Client: My target is the bacterial ribonuclease VapC: MILVDTSVWVLILRDKTGDVTAAFRERIGSESVVLSRFNQLELLQGARDISEWRQLDEYLATQVYLEASAETWRNAARIYFDLRREGITVGSPVDCCLAQIAIESGALLLHFDRDFQKIARVRRLDEEYFSPAFSS

The starting minibinder is: KKYNTLVVMYPKGASPKSKALPYAGVYFDSEEELKKYDLTRNENGSATLTDDKYVYIIYLFEV

Predicted complex (target, then binder):
Amino acid sequence: MILVDTSVWVLILRDKTGDVTAAFRERIGSESVVLSRFNQLELLQGARDISEWRQLDEYLATQVYLEASAETWRNAARIYFDLRREGITVGSPVDCCLAQIAIESGALLLHFDRDFQKIARVRRLDEEYFSPAFSS
Amino acid sequence: KKYNTLVVMYPKGASPKSKALPYAGVYFDSEEELKKYDLTRNENGSATLTDDKYVYIIYLFEV
């Protein structure tokens, strides 16, 4: 089960060569793809016009979501707090929420956002950096 | 016009919500490439393709 971060979806949606799309398909293989509601929010708020909003909204309505539990919010806040005590800054508490959801679900977090690598310094987060420009 | 796609694939006779499999779609380098497929265009601008086992709903994103 792979939780795919917004940063990867943006790479796919902006792919002008087909290379990102092909790399993503190969990486996912037969694995289940899931999102969080934070990814839904981030993707929709980034839509460039109403036509893109409608395509994206309808696609996202068919997807599978990992939901935050009552404990997710408190535990994500603690991730952010622990990072700050280590002198590490991440750009958004949303990343900590997503990381906590991945931890709680045992999902692999596939991302293109190095802030998740920072979070992995204070938590056992199964995270993978997706770079479509892999060296051959 | 160039397009990237996102695709939902589900078994014939099922609903999209019952067994949708997420699937990164196909990149189309031109409108002519897109038109090579026998697609049924939907009112919302997406497209539908059906084979002997599955229905594919194709969401299009201009790049």

Where do they meet?

Consultant: On a largely helical target surface, with hydrophobic W9, L13, F24 and Y59, polar Q55 and E58, and the D15 to G18 loop. All structures and binding effects here are computed, not measured. Mutations are always in the binder, the residues they touch are the target's, and each round is compared with the current lead.

Client: G25 hydrogen-bonds to target R25, Y27 to K16, N44 to E58 and L60 to Q55. What is your verdict on G25L+Y27I+N44K+L60I?

Consultant: Unfavourable; predicted binding goes down. I60 keeps its backbone bond, but the other three bonds vanish, which probably explains the loss.

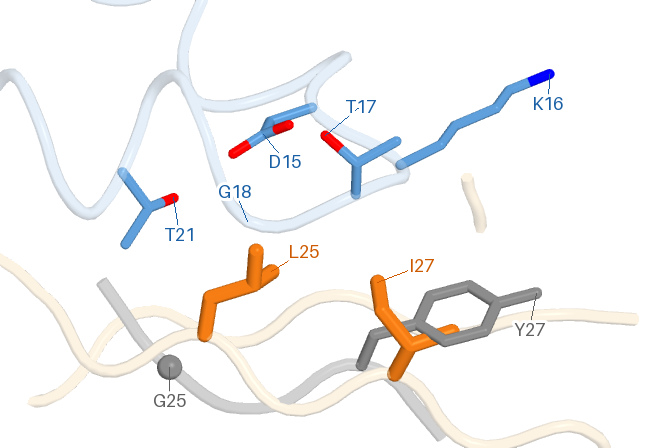
Y27I and G25L near target D15 to G18, with old side chains gray, new ones orange and target residues blue. Throughout, dashed lines are the polar contacts of just the one model drawn; the discussion ignores those that don't recur across predictions.

Client: L6 rests against target W9, L13 and Y59, Y23 grazes R25, and E62 bonds to R48. Does L6I+Y23S+E62Q leave affinity intact?

Consultant: No, predicted affinity drops. No reliable pose emerges, so the cause is unclear.

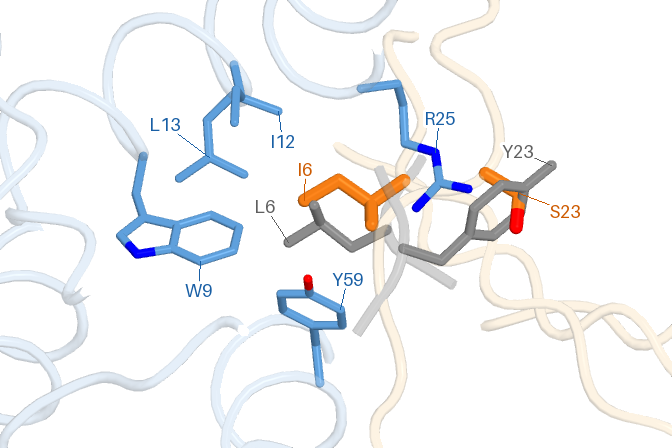
L6I and Y23S near target W9, L13, R25 and Y59.

Client: Would L6N+V8D+Y27N leave binding unaffected? L6 and V8 meet target Y59, and Y27 covers K16 to G18.

Consultant: No, modelled binding falls sharply, with no dependable pose. Polar side chains probably suit the hydrophobic patch poorly.

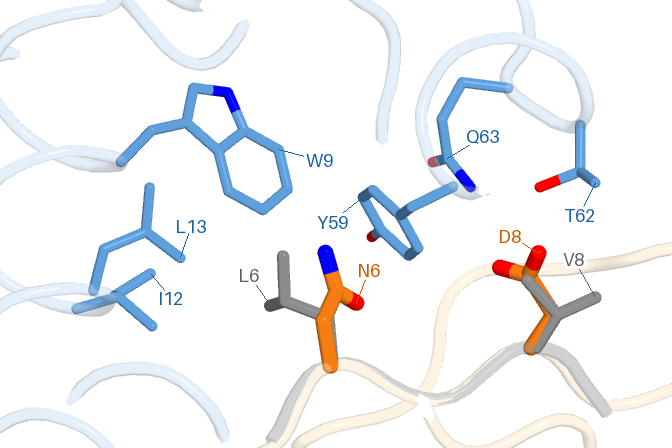
L6N and V8D overlaid on the earlier pose, near target L13, Y59 and T62.

Client: Is V8H+P16K+Y23F+F28Y less sticky? V8 touches target Y59 and T62, P16 and Y23 make glancing contact, and F28 has no lasting partner.

Consultant: No, it is predicted to be stickier and becomes the current lead. F23 nestles against target W9, F24 and V33, while Y28 takes over Y27's bond to the target K16 backbone. H8 and binder K16 lie by T62. Both aromatic changes plausibly help, though neither is isolated.

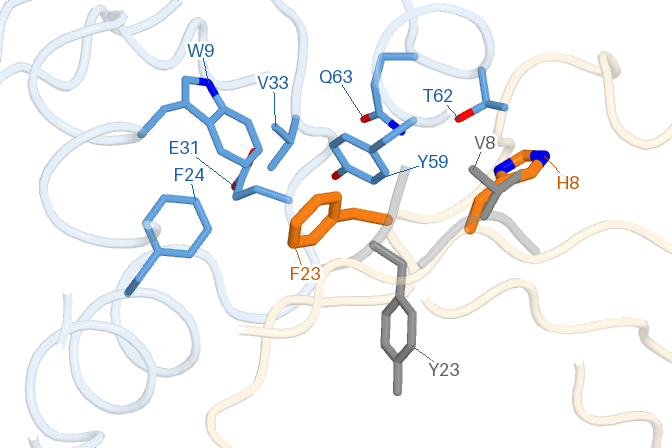
Y23F and V8H near target W9, F24, V33 and T62.

Client: Is the effect of P22K+Y28H+T50I positive, negative or null? Only Y28 holds the target, along D15 to G18.

Consultant: Positive, by prediction, so this becomes the current lead. H28 bonds to the target D15 backbone, and binder Y59 gains a bond to E58. K22 and I50 make no stable contact, and the credit cannot be divided.

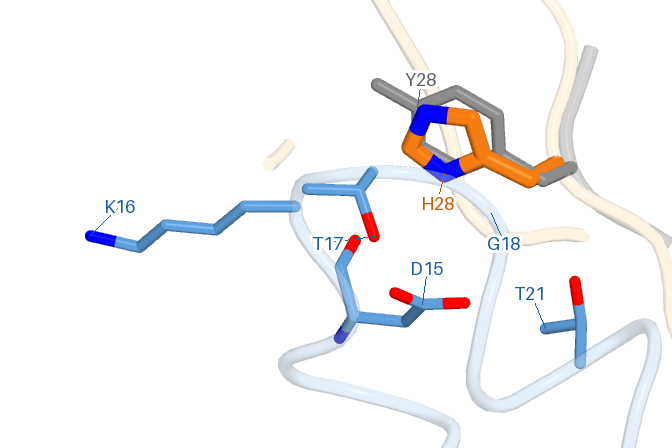
Y28H beside target D15 to G18.

Client: How do you judge Y27H+H28F+N44H+L60F? Y27 leans on target R25, H28 bonds to D15, N44 brushes E58, and L60 bonds to Q55.

Consultant: Unfavourably; computed binding declines. H27 takes the target loop and H44 bonds to E58, but F28 loses contact. That suggests a ring at 28 benefits from a hydrogen-bonding group.

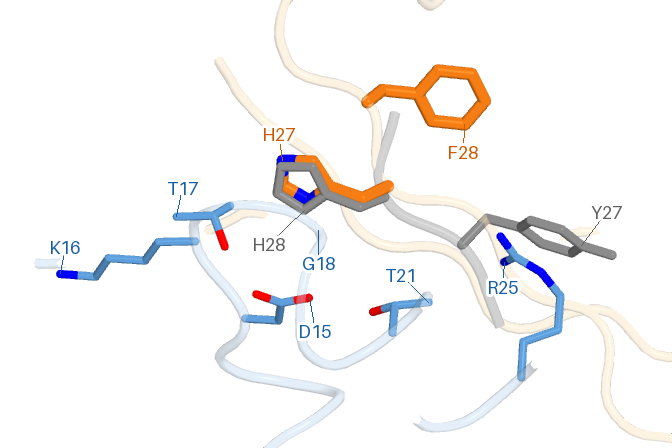
Y27H and H28F near target D15 to G18 and R25.

Client: Does affinity survive H8R+V26A+L60Q+F61W? H8 touches target T62, V26 meets I12, T21 and F24, L60 bonds to Q55, and F61 sits among L13, E52, Q55 and L56.

Consultant: No, predicted affinity drops steeply. R8 bonds to T62, but the pose shifts, A26 hardly reaches the target and W61 loses L56. Shrinking one hydrophobic anchor while enlarging another may spoil the fit.

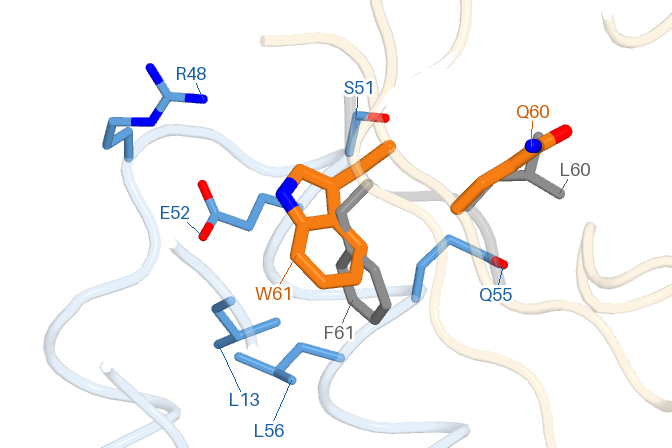
F61W and L60Q near target L13, E52, Q55 and L56.

Client: V7 skims target Y59, H8 touches T62, and F23 meets F24 and V33. Would V7I+H8F+F23L leave binding unchanged?

Consultant: No, expected binding is far weaker, and the pose is uncertain. Leucine may be a poor substitute for the ring at 23.

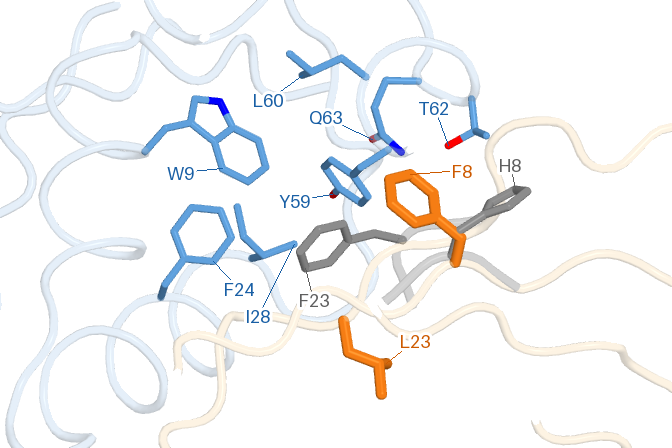
F23L and H8F overlaid on the earlier pose, near target W9, F24 and T62.

Client: Does S18Q+H28Y+D29L reduce stickiness? S18 grazes target T62, H28 bonds to D15, and D29 has no regular partner.

Consultant: No, it is modelled as stickier and becomes the current lead. Y28 bonds to the target K16 backbone and reaches T21, while Q18 and L29 add no contacts. Tyrosine's longer reach may help, but the reverse swap was also part of a gain, so the accompanying mutations may matter.

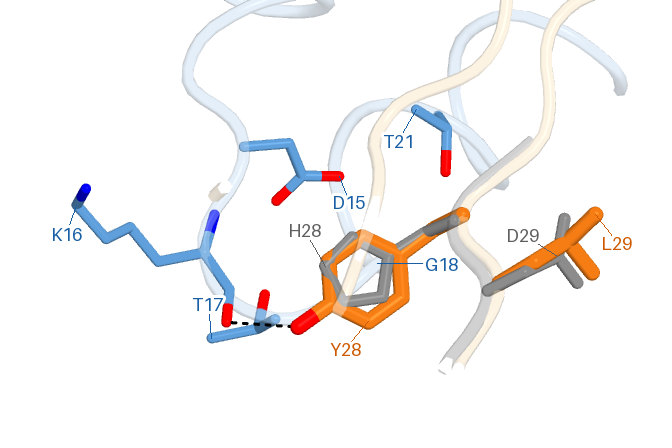
H28Y and D29L with target D15 to G18 and T21.

Client: M9, A24 and Y54 lack stable target contacts. Is M9E+A24P+Y54D positive, negative or null?

Consultant: Strongly negative in the prediction. The new residues make no lasting contact either, yet binder K19 and A20 lose bonds to the backbone of target Q63 and T62. Proline or the added charges may disturb the binder's own shape.

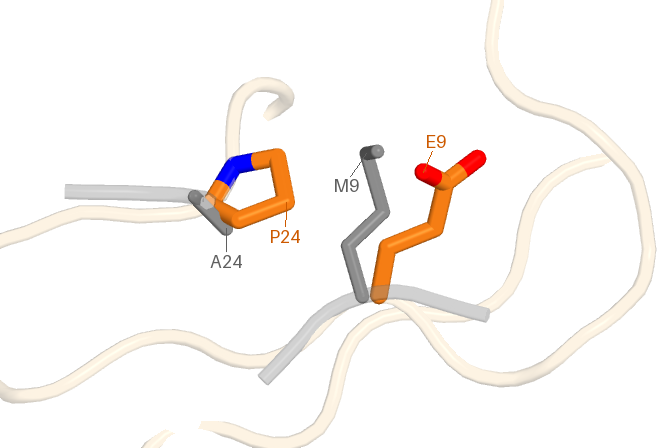
A24P and M9E, with no target residue close enough to draw.

Client: What is the verdict on K17M+Y27L+V63E? K17 brushes target T62, Y27 rests on R25, and V63 on K16.

Consultant: Very unfavourable; predicted binding goes far down. L27 keeps R25, while E63 loosens from target K16. These small changes do not explain so large a loss.

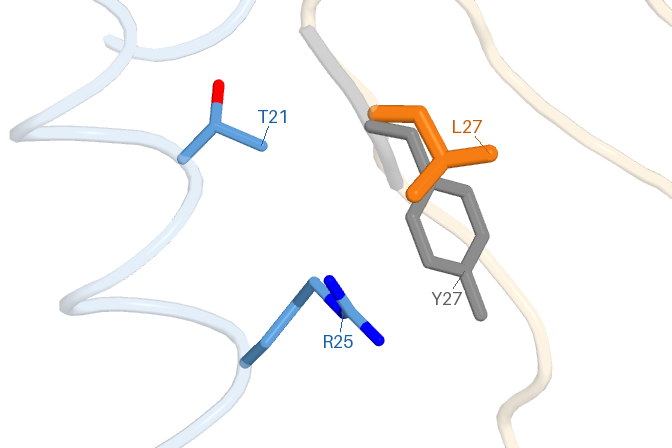
Y27L near target T21 and R25.

Client: I58 skims target Q55, L60 bonds to it, and F61 fills the site beside L13 and L56. Does I58M+L60G+F61L preserve affinity?

Consultant: No, computed affinity plunges, without a trustworthy pose. Glycine may loosen the strand, and leucine may underfill that site.

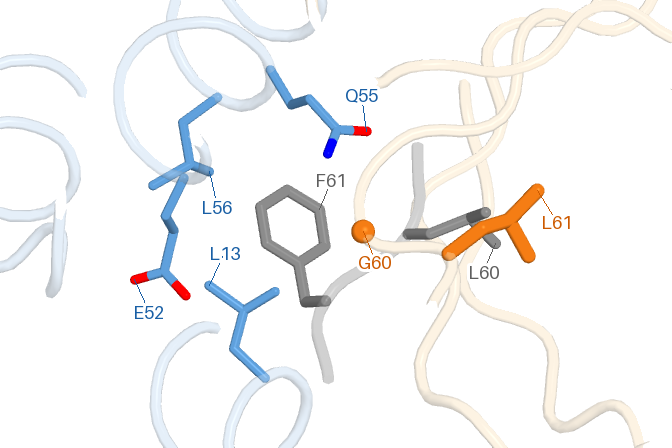
F61L and L60G overlaid on the earlier pose, near target L13, Q55 and L56.

Client: F23 now meets target W9, F24, I28 and V33, Y28 holds K16, and F61 touches L56. Is binding unaffected by F23L+Y28L+F61Y?

Consultant: No, it is predicted to fall heavily, and no clear pose remains. Altering three aromatic anchors together probably costs too much packing.

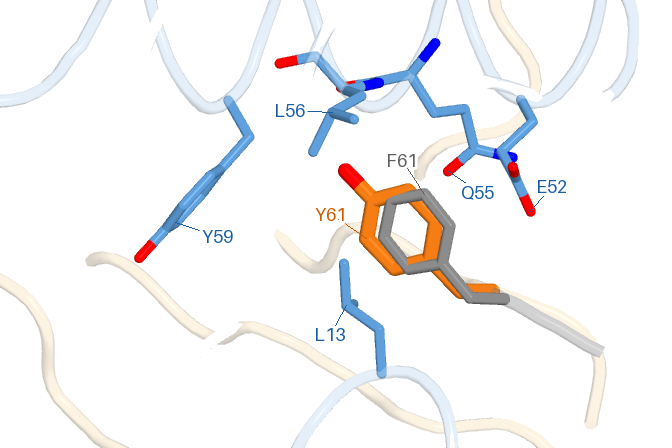
F61Y among target L13, E52, Q55 and L56.

Client: Is L6K+F23L+Y28M+Y59M less sticky? L6 touches target L13, F23 meets F24, Y28 bonds to K16, and binder Y59 to E58.

Consultant: Yes, far less, as modelled. The binder shifts: K6 bonds to target backbone around L13, L23 leaves the F24 patch, and M28 and M59 lose the tyrosines' hydrogen bonds. The new contacts apparently cannot compensate.

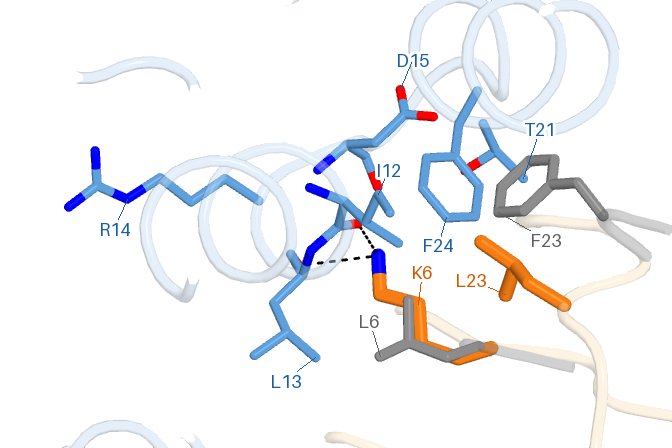
F23L and L6K near target I12, L13, D15 and T21.

Client: Which way does Q18H+F23Y+Y28L+F61W move affinity? Q18 grazes target T62, and the three rings meet W9, K16 and L56 respectively.

Consultant: The predicted effect is negative. Y23 loses W9 and L28 loses the bond to target K16, either of which could matter. H18 has no stable partner, while W61 keeps F61's neighbours.

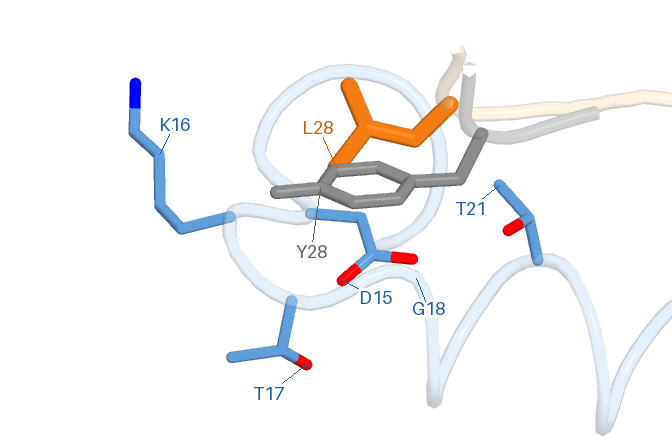
Y28L beside target D15 to G18.

Client: Y28 bonds to target K16, F61 lies against L13 and L56, and E62's backbone bonds to R48. Your verdict on Y28F+F61L+E62F?

Consultant: Unfavourable; expected binding drops greatly, with no settled pose. Losing the hydroxyl at 28 and the ring at 61 may both contribute.

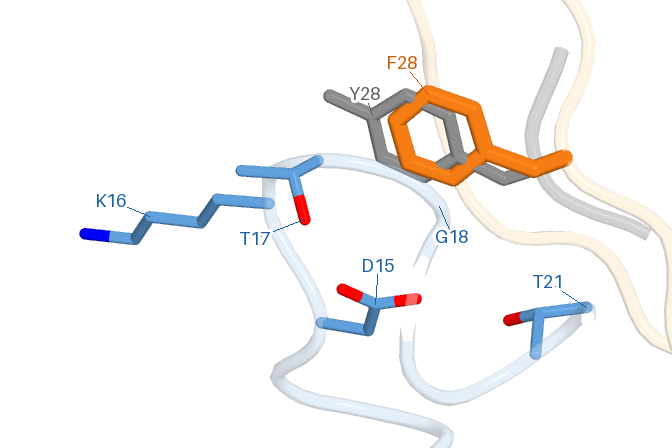
Y28F near target D15 to G18 and T21.

Client: Does Q18L+K19E+F61R keep affinity intact? Q18 brushes target T62, K19 bonds to the A61 and Q63 backbone near R37, and F61 meets L13 and L56.

Consultant: No, predicted affinity drops sharply, and the pose is unresolved. Glutamate might suit target R37, but placing arginine's charge against two leucines is probably costly.

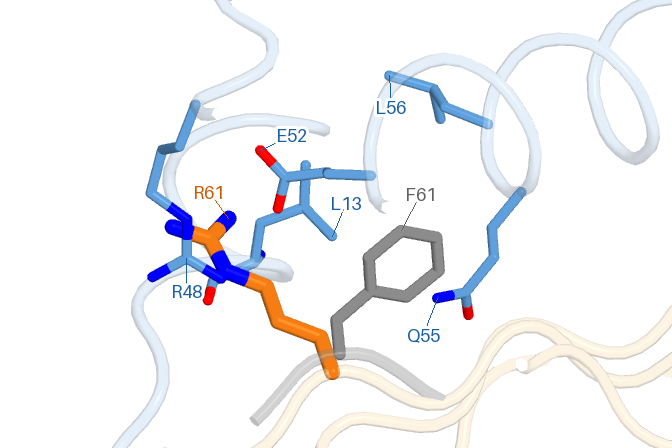
F61R near target L13, E52, Q55 and L56.

Client: N4 bonds to the backbone of target I12, L13 and D15, and Y28 to that of K16. Binder K16 and Y59 both engage target E58. Would N4V+K16R+Y28E+Y59Q leave binding as it is?

Consultant: No, computed binding is much weaker. V4, E28 and Q59 still touch the target but lose their hydrogen bonds, and R16 loses the salt bridge. Packing alone seems insufficient here.

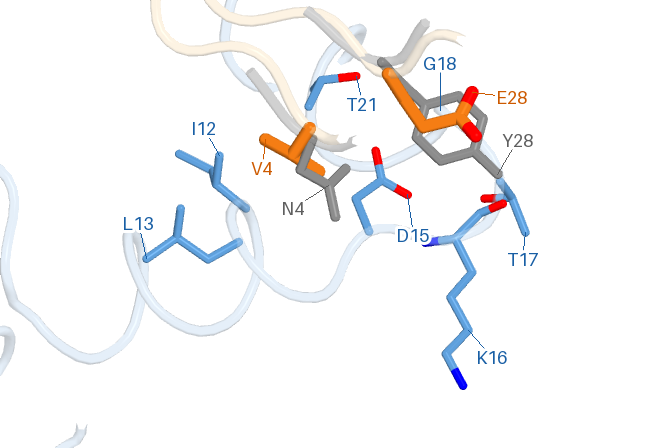
Y28E and N4V near target I12, L13 and D15 to G18.

Client: V7 skims target Y59, Y28 covers K16 to G18, and E62 bonds to R48. Is V7A+Y28A+E62L positive, negative or null?

Consultant: Strongly negative by prediction, with no credible pose. Alanine is probably too small to cover the target loop.

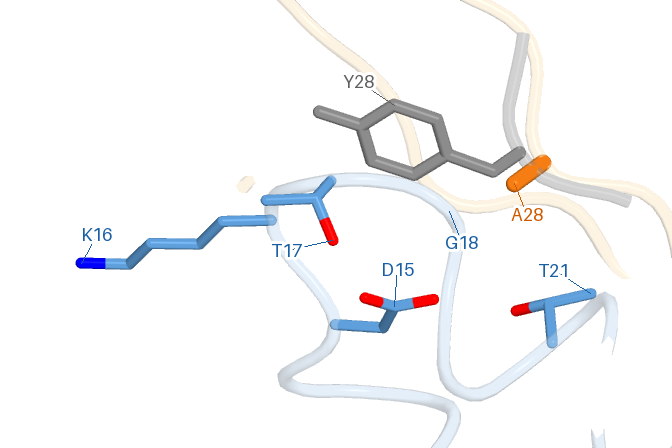
Y28A beside target D15 to G18.

Client: Which design comes out best?

Consultant: The round nine design, predicted to bind far better than the start, with a confidently modelled interface. It carries V8H+P16K+S18Q+P22K+Y23F+F28Y+D29L+T50I: KKYNTLVHMYPKGASKKQKALKFAGVYYLSEEELKKYDLTRNENGSATLIDDKYVYIIYLFEV

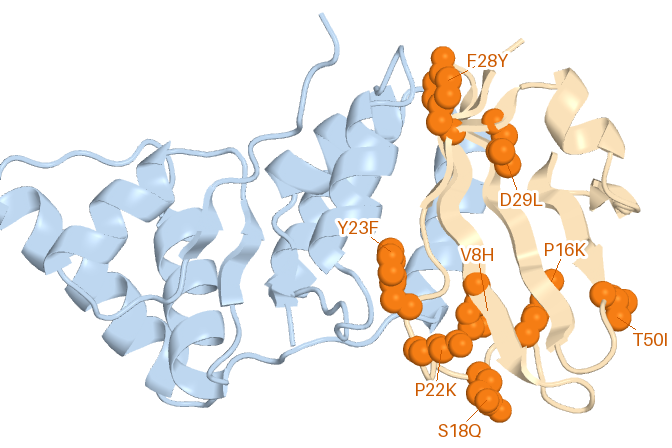
The final complex, with the target pale blue, the binder pale orange and side chains that differ from the start as orange spheres.

Client: What does this target want from a binder?

Consultant: The mutations come in groups, so individual preferences are inferred. The predictions favour three aromatic anchors: F23 against target W9, F24, I28 and V33; F61 against L13 and L56; and a hydrogen-bonding ring at 28, tyrosine or histidine, along the D15 to G18 loop. Hydrophobic binder L6 and V26 support them.

They also favour polar links: binder N4 and K19 to target backbone, binder K16, N44 and Y59 to target E58, and the backbone of binder L60 and E62 to Q55 and R48. They disfavour combinations that swap the anchor rings for smaller or charged side chains, put polar residues at 6, strip those hydrogen bonds, or risk the binder's shape with proline at 24 or glycine at 60.